User: How does an antibody grip a helical surface where hydrophobic side chains lie among charged ones? My target is a type III secretion protein from Paracoccus.

Target: MMTSAVPADQTDDLHLLMATAILCGQRGVEAHLLPVFDSWALAYPRDALAGIGRGLYLLGQGDAESAFQTIRHAAENSLTRADQARDVLESLAADLPQYAG

Starting Fv: VH: DVQLQESGPSLVKPSQTLSLTCSVTGDPNKAYVWSWIRKFPGNRLEYMGFVLLSLFPEYNPSLKSRISITRDTSKNQYYLDLNSVTTEDTATYYCANGNLAYWGQGTLVTVSA VL: DIVLTQSPATLSVTPGNSVSLSCRASQSVGSYLHWYQQKSHESPRLLIKYASTLESGIPSRFSGSGSGTDFTLSINSVETEDFGMYFCQQDYDALTTFGGGTKLEIK

A model of the two together, with the target as the first chain:
């Protein structure tokens, strides 16, 4: 379990990272950010951060269907931040019910 | 085409909360990010923040303690609340899409006793 | 915060002449630098995106150049409708910032 190695208490840093993911997605740019999420997922495979981040990137691109799939996978398969992934998924379902299936 | 329209009070007293609405019409197809920007009387523009749908707001750190940007899913409307205003918050307020290509017409808000 | 410094603050020009407006970033923003025009009582209008790409519907007398920290907006043969404020804007990081603006006015 990597609870001490996962920076759960860095809310401002996490918001900045997620805001950057949204912006990169919106610009349609292959961002250097995606390799960061890949590295995070490799280092912390049961932490939902990378899945949430890729999901927000996909929403920035306008790809809600893939965003739902990615975040749902993170919520179902993570030990840390799984509650956060589920909260994001529930909010997306309320906002975009046509993609909740 | 997407069209944006700001609405709200034109005069607010110091210490009150400034509340504005951005109404979005047209087909905002796959545009999930919406922003607020203001222009001060000296022509200085300040980005205030954005919201992704109703779930992820991000704010300018200089405003973070006083600002809230939210969305009403049922009405395709985006809201700005700015608490504890002073005369220094007098500005023209704009809503815009996430990449700032489309802007509303702007609404002048004067903060005065 | 990434600070964008625009110069000059005011630029007086006779219509028909060409001008260049400068925007300097406090750190590299790559090509994530955009230019806006704002005339009196109007909303900002996107002119140039990603340093050099002309937005659809913008006259070809407008052009942009630069990367990293130094950017230029050029207006070839200024027309009377071009007078107003010009702003640069970066979205390289999560906090979008604007330059202080250059006022283009008739000489």
């Amino acid at each position: 379990m990597m609870t001490s190695a996962v920076p759960a208490d860095q809310t401002d840093d996490l918001h900045l990272l997620m805001a950057t993911a949204i912006l990169c997605g919106q610009r349609g740019v292959e961002a250097h950010l995606l390799p960061v999420f890949d590295s995070w997922a490799l280092a912390y495979p049961r932490d939902a951060l990378a899945g949430i981040g890729r999901g927000l990137y996909l929403l920035g691109q306008g790809d809600a269907e893939s965003a739902f799939q990615t975040i749902r996978h993170a919520a179902e398969n993570s030990l840390t931040r799984a509650d956060q992934a589920r909260d994001v998924l529930e909010s997306l379902a309320a906002d975009l019910p046509q993609y909740a299936g | 085409d997407v069209q944006l329209q700001e609405s709200g009070p034109s005069l607010v007293k110091p210490s009150q909360t400034l509340s504005l609405t951005c109404s979005v019409t047209g087909d905002p197809n796959k545009a999930y990010v919406w922003s607020w920007i203001r222009k001060f009387p000296g022509n200085r523009l300040e980005y205030m923040g954005f919201v992704l749908l109703s779930l992820f707001p991000e704010y300018n750190p200089s405003l973070k303690s006083r600002i809230s940007i939210t969305r009403d899913t049922s009405k395709n409307q985006y809201y700005l609340d700015l608490n504890s205003v002073t005369t220094e918050d007098t500005a023209t307020y704009y809503c815009a899409n996430g990449n700032l290509a489309y802007w509303g017409q702007g609404t002048l808000v004067t903060v005065s006793a | 915060d990434i600070v964008l410094t625009q110069s000059p603050a005011t630029l007086s020009v006779t219509p028909g002449n060409s001008v260049s407006l400068s925007c300097r970033a406090s750190q590299s923003v790559g090509s994530y630098l955009h230019w806006y025009q704002q005339k009196s009582h109007e909303s900002p209008r996107l002119l140039i995106k990603y340093a050099s790409t002309l937005e659809s519907g913008i006259p070809s007398r407008f052009s942009g150049s630069g990367s990293g920290t130094d950017f230029t907006l050029s207006i070839n043969s200024v027309e009377t409708e071009d007078f107003g404020m010009y702003f640069c804007q970066q979205d390289y990081d999560a906090l979008t910032t604007f330059g202080g603006g250059t006022k283009l006015e008739i000489k």

Advisor: It has to cover the nonpolar surface while giving nearby charges suitable partners. Numbering each chain sequentially, heavy CDR-H2 starts against target Ala19, Ile22 and Leu92. Heavy Lys64, heavy Arg71 and light Asp91 form salt bridges with target Asp12, Asp95 and Arg27, respectively. All structures and binding effects here are computed, not measured.

User: Would heavy G98N/N99Q be expected to raise or lower binding?

Advisor: Raise it, most likely, so this becomes the working design. In CDR-H3, Gln99 rests against target Gln26 where Asn99 made a backbone hydrogen bond, and position 98 loses its faint contact. The pose shifts, bringing heavy Tyr32 onto target Ile22 and heavy Leu52 onto target Met18, while heavy Lys30 gains a backbone hydrogen bond to Gln26. That reseating may explain the gain.

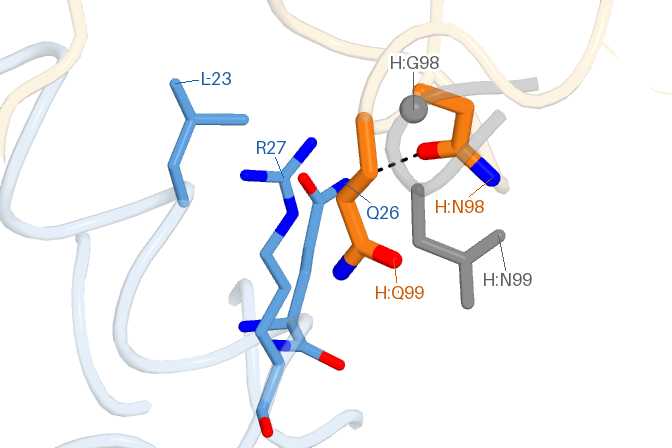
Heavy G98N/N99Q near target Leu23, Gln26 and Arg27, with old side chains gray, new ones orange and target residues blue. Only one of the repeated predictions is pictured each time, with dashes for its possible hydrogen bonds; a bond that most other predictions lack is treated as absent in the text.

User: Does heavy V33G with light Y92D improve complementarity?

Advisor: No, predicted binding worsens sharply. Heavy Val33 grazes target Ala19 and light Tyr92 lies against target His32, but the variant has no reliable pose. Removing both side chains may cost packing and loop support.

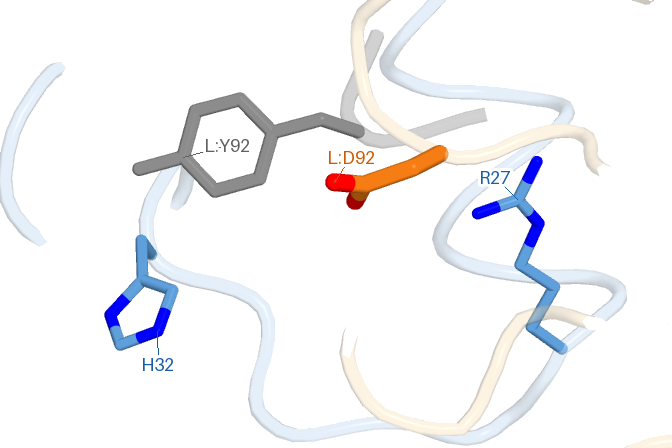
Light Y92D beside target Arg27 and His32.

User: What happens to affinity with heavy Y32Q and light Y50E?

Advisor: Predicted affinity falls steeply. Heavy Tyr32 covers target Ile22 and Leu59, and light Tyr50 leans on target Arg27. The replacements cannot be placed with confidence; flexible polar groups are plausibly poor substitutes for broad rings.

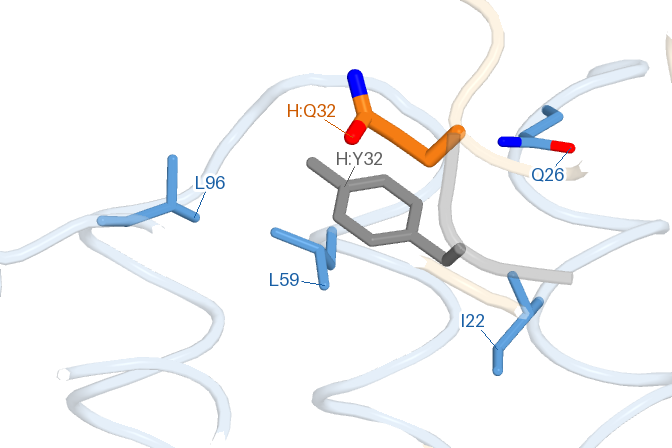
Heavy Y32Q among target Ile22, Gln26, Leu59 and Leu96.

User: Is light E55L/Y92R something I'd regret ordering?

Advisor: No, it improves predicted binding, and both mutations carry forward. In CDR-L3, position 92 leaves target His32, and the arginine brushes target Thr20 and Arg27. Light position 55 makes no lasting contact either way, so the contacts do not explain the gain.

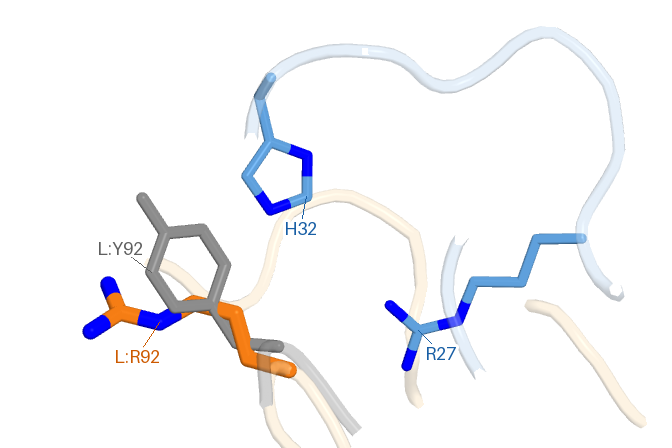
Light Y92R beside target Arg27 and His32.

User: Would heavy L53V with light Y32Q help or hurt?

Advisor: Hurt badly, by prediction, leaving no dependable pose. Heavy Leu53 sits on target Ser91 and Leu92, while light Tyr32 lies along target Arg27 and hydrogen-bonds to target Glu30. Valine's shorter reach or the loss of the ring could be responsible.

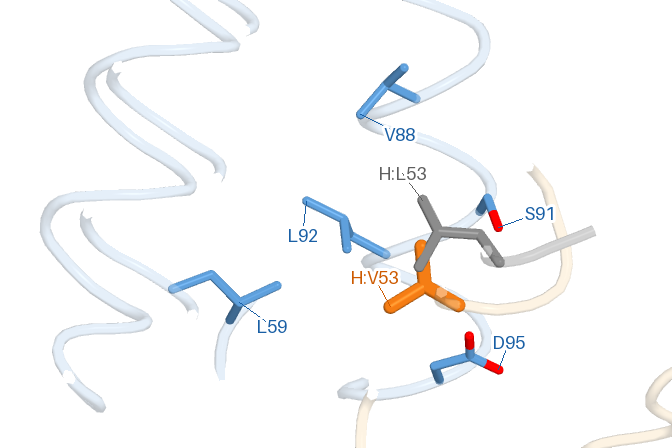
Heavy L53V near target Ser91, Leu92 and Asp95.

User: Should heavy L52Y with light L95R raise or lower binding?

Advisor: Lower it, the predictions say. Heavy Leu52 touches target Met18, Ala19 and Ile22, whereas tyrosine keeps Ile22 and reaches target Leu59 instead. Light Arg95 meets target Leu16 more fully than leucine does, but heavy Phe50 loses that contact. Heavy Leu55 and Phe56 also lose some packing, suggesting that the larger residues unsettle CDR-H2.

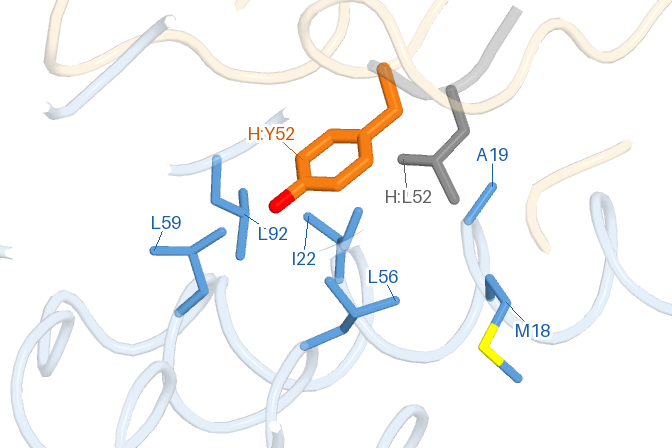
Heavy L52Y among target Met18, Ala19, Ile22 and Leu59.

User: Does heavy Q99N with light R92Y make a better fit?

Advisor: No, modelled binding is far worse, with no trustworthy pose. In the working design, heavy Gln99 reaches target Leu23 and light Arg92 skims target Thr20 and Arg27. Both mutations restore starting residues, so at least one of those earlier changes appears to matter now.

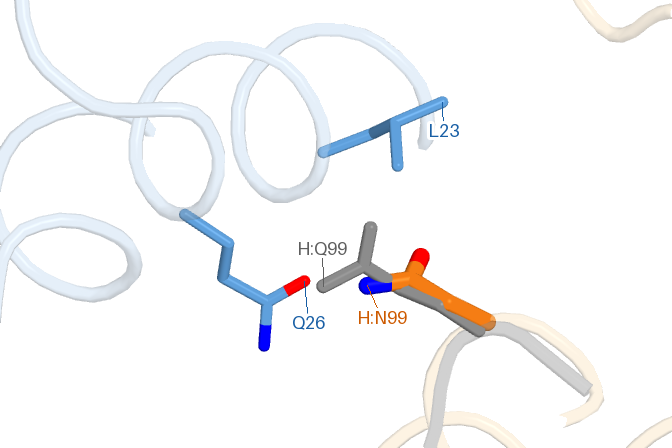
Heavy Q99N near target Leu23 and Gln26, with the variant laid onto the earlier design's pose.

User: How does affinity respond to heavy E58Y with light G30S?

Advisor: Computed affinity rises, making this the working design. Heavy Glu58 holds a negative charge close to target Asp12. Tyrosine keeps the packing against Asp12 and target Leu16 without that repulsion, a plausible source of the gain, which comes despite light Tyr32 losing its hydrogen bond to target Glu30. Light position 30 has no stable contact before or after, though it could act indirectly.

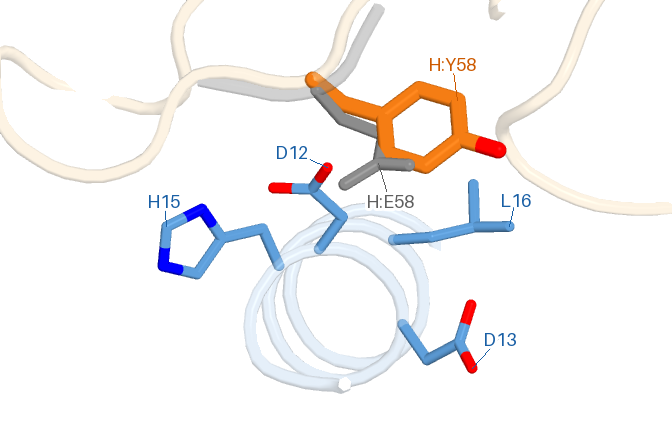
Heavy E58Y beside target Asp12, Asp13, His15 and Leu16.

User: Would I regret ordering heavy L52N with light A94F?

Advisor: Probably; predicted binding gets much worse. Heavy position 52 trades target Met18 and Ala19 for a hydrogen bond to target Gln26. Light Phe94 touches target Thr20 and Leu23 but lacks alanine's backbone hydrogen bond to Thr20. The antibody docks differently, perhaps because a hydrophobic anchor turns polar while a snug position grows bulky.

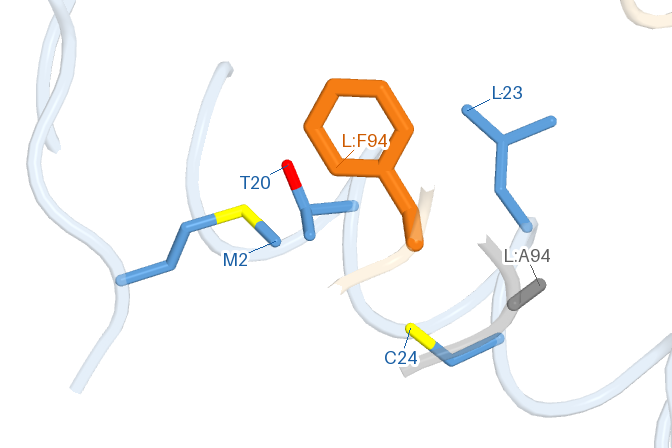
Light A94F near target Thr20, Leu23 and Cys24, with the old binder laid onto the new pose.

User: Would heavy L53A with light H34R help or hurt the interaction?

Advisor: It is expected to hurt greatly, and no clear binding mode emerges. Alanine would give up most of heavy Leu53's reach toward target Ser91 and Leu92. Light His34 just meets target Arg27, so arginine there could add repulsion.

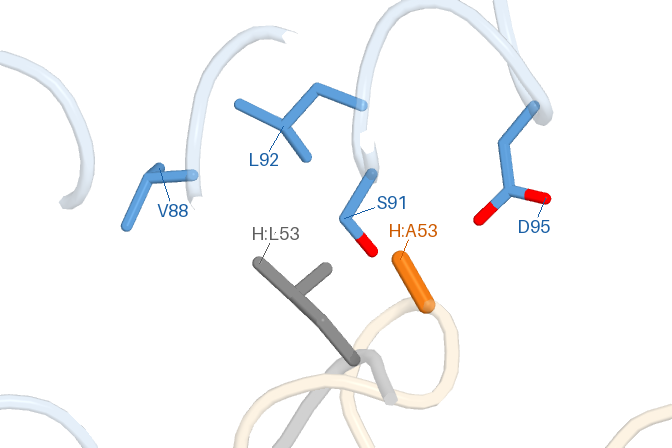
Heavy L53A facing target Val88, Ser91, Leu92 and Asp95.

User: Would you expect heavy F50R with light Y32G to raise or lower binding?

Advisor: Lower it, with a large predicted drop. Heavy Phe50 covers target Leu16 and Ala19, an unpromising place for a charge, and glycine removes the light-chain ring beside target Arg27. The variant's placement is too uncertain to describe new contacts.

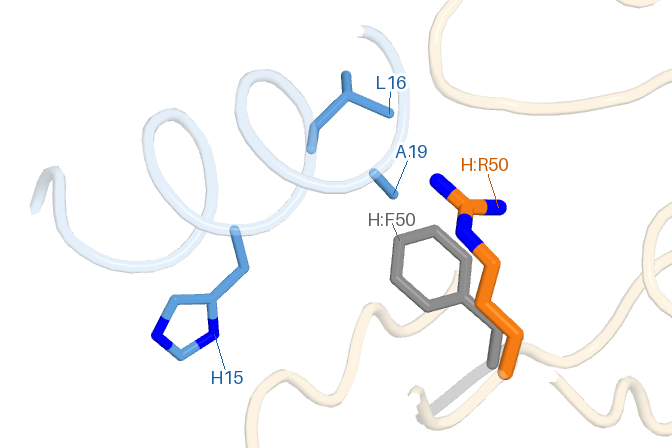
Heavy F50R near target His15, Leu16 and Ala19, with the variant laid onto the earlier design's pose.

User: Is complementarity improved by heavy P57G with light Y32R?

Advisor: No, computed binding worsens greatly. Glycine loses heavy Pro57's backbone hydrogen bond to target His15, possibly by loosening the loop. Light Arg32 replaces packing against target Arg27 with a nearby like charge. The pose shifts, and heavy Tyr32, Phe50 and Leu52 all lose some hydrophobic contact.

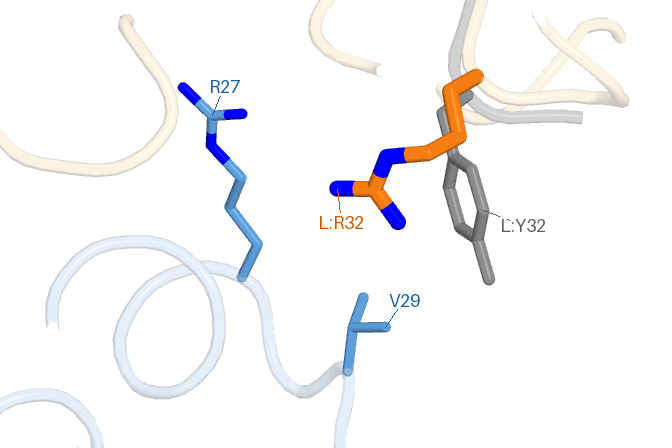
Light Y32R near target Arg27 and Val29, with the old binder laid onto the new pose.

User: What does light R92Q/A94E do to affinity?

Advisor: Modelled affinity plunges, and the pose is unresolved. In the working design, light Arg92 makes a backbone hydrogen bond to target Arg27, and light Ala94 nestles against target Ala19 and Thr20. Glutamate may be too large and charged for that spot, though the two mutations' effects cannot be separated.

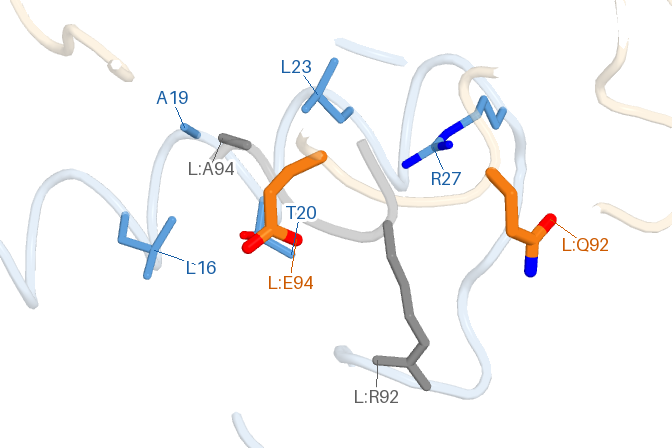
Light R92Q/A94E along target Ala19, Thr20, Leu23 and Arg27.

User: Is heavy Y58E/Q99N an order I'd regret?

Advisor: Probably; binding is predicted to weaken. Heavy Glu58 keeps tyrosine's packing partners but returns a negative charge beside target Asp12. Heavy Gln99 touches target Leu23 and by now hydrogen-bonds to target Gln26, whereas the shorter asparagine only grazes Gln26. Either reversal could contribute.

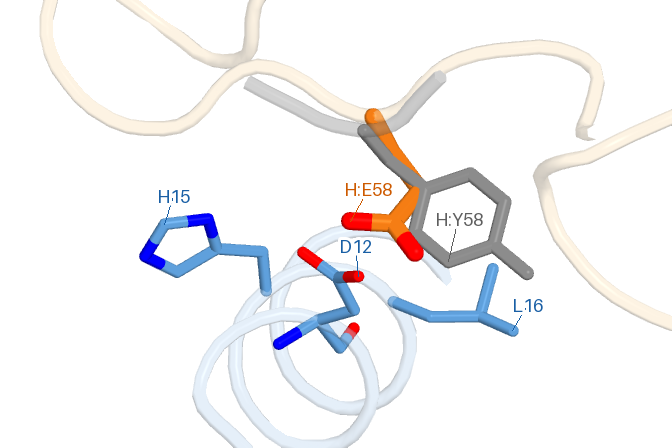
Heavy Y58E beside target Asp12, His15 and Leu16.

User: Does heavy F56Y with light Y50F help or hurt?

Advisor: It hurts predicted binding severely. Heavy Tyr56 keeps phenylalanine's contacts with target His15, Met18, Gln84 and Val88 and adds a hydrogen bond to the Gln84 backbone. Light Phe50 stays on target Arg27. These local contacts do not explain the drop, but losses elsewhere may contribute: heavy Gln99's hydrogen bond to target Gln26, and some CDR-L3 packing against target Ala19 and Thr20.

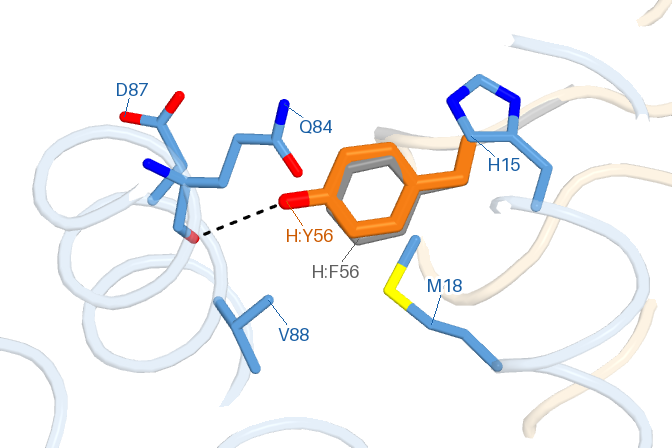
Heavy F56Y among target His15, Met18, Gln84 and Val88.

User: Is heavy L55Q with light Y32S likely to raise or lower binding?

Advisor: Lower it, by prediction. Heavy Leu55 lies across target Asp87, Val88 and Ser91; glutamine instead hydrogen-bonds to Ser91 and the Asp87 backbone. Light Ser32 loses tyrosine's hold on target Arg27, and heavy Gln99 loses its packing and hydrogen bond. The new polar contacts apparently fail to compensate.

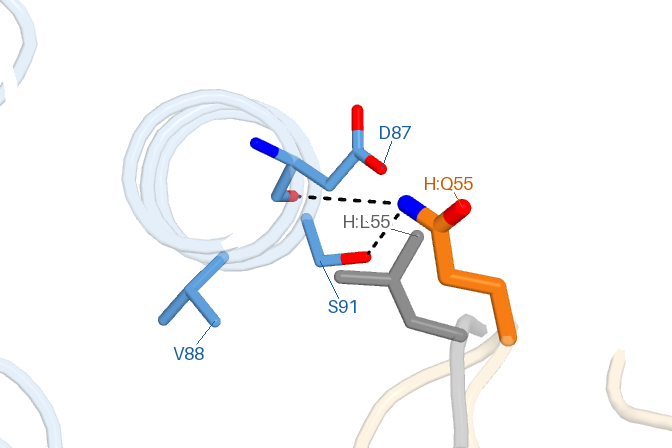
Heavy L55Q against target Asp87, Val88 and Ser91.

User: Which design comes out best overall?

Advisor: The one carrying heavy E58Y/G98N/N99Q and light G30S/E55L/Y92R. Its predicted binding is far better than the starting design's, and its interface is modelled with confidence.

Final Fv: VH: DVQLQESGPSLVKPSQTLSLTCSVTGDPNKAYVWSWIRKFPGNRLEYMGFVLLSLFPYYNPSLKSRISITRDTSKNQYYLDLNSVTTEDTATYYCANNQLAYWGQGTLVTVSA VL: DIVLTQSPATLSVTPGNSVSLSCRASQSVSSYLHWYQQKSHESPRLLIKYASTLLSGIPSRFSGSGSGTDFTLSINSVETEDFGMYFCQQDRDALTTFGGGTKLEIK

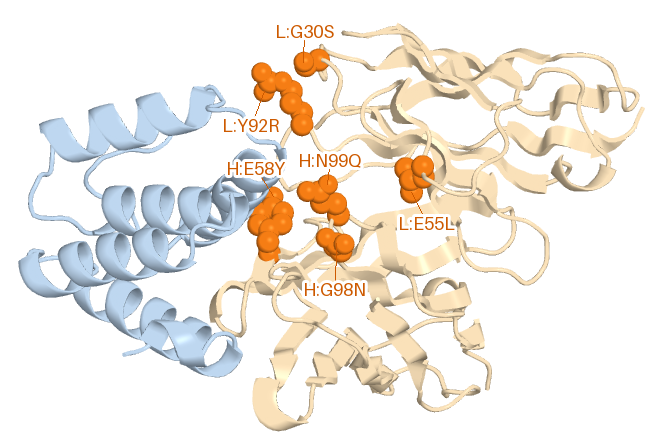
The whole final complex, with the target pale blue, the binder pale orange and side chains that differ from the start as orange spheres.

User: So what does this target want from a binder?

Advisor: The predictions favor a hydrophobic CDR-H2 spanning the target helices around Leu16 to Ala19 and Val88 to Leu92. That means phenylalanine at heavy 50 and 56, leucine at heavy 52, 53 and 55, and proline at heavy 57, with heavy Tyr32 covering target Ile22 and Leu59 nearby. They also favor an uncharged ring at heavy 58 and glutamine's reach at heavy 99.

Around that core, heavy Lys64 and Arg71 pair with target Asp12 and Asp95. Target Arg27 is held by light Tyr32, Tyr50 and Asp91, with a backbone hydrogen bond from light Arg92, while small light Ala94 fits against target Thr20.

Because the mutations come in pairs, these individual preferences remain inferences. The predictions argue against shrinking the hydrophobic side chains or making them polar, enlarging heavy 52 or light 94, and pointing like charges at target Asp12 or Arg27. An added hydrogen bond is no assurance of better predicted binding when packing is lost elsewhere.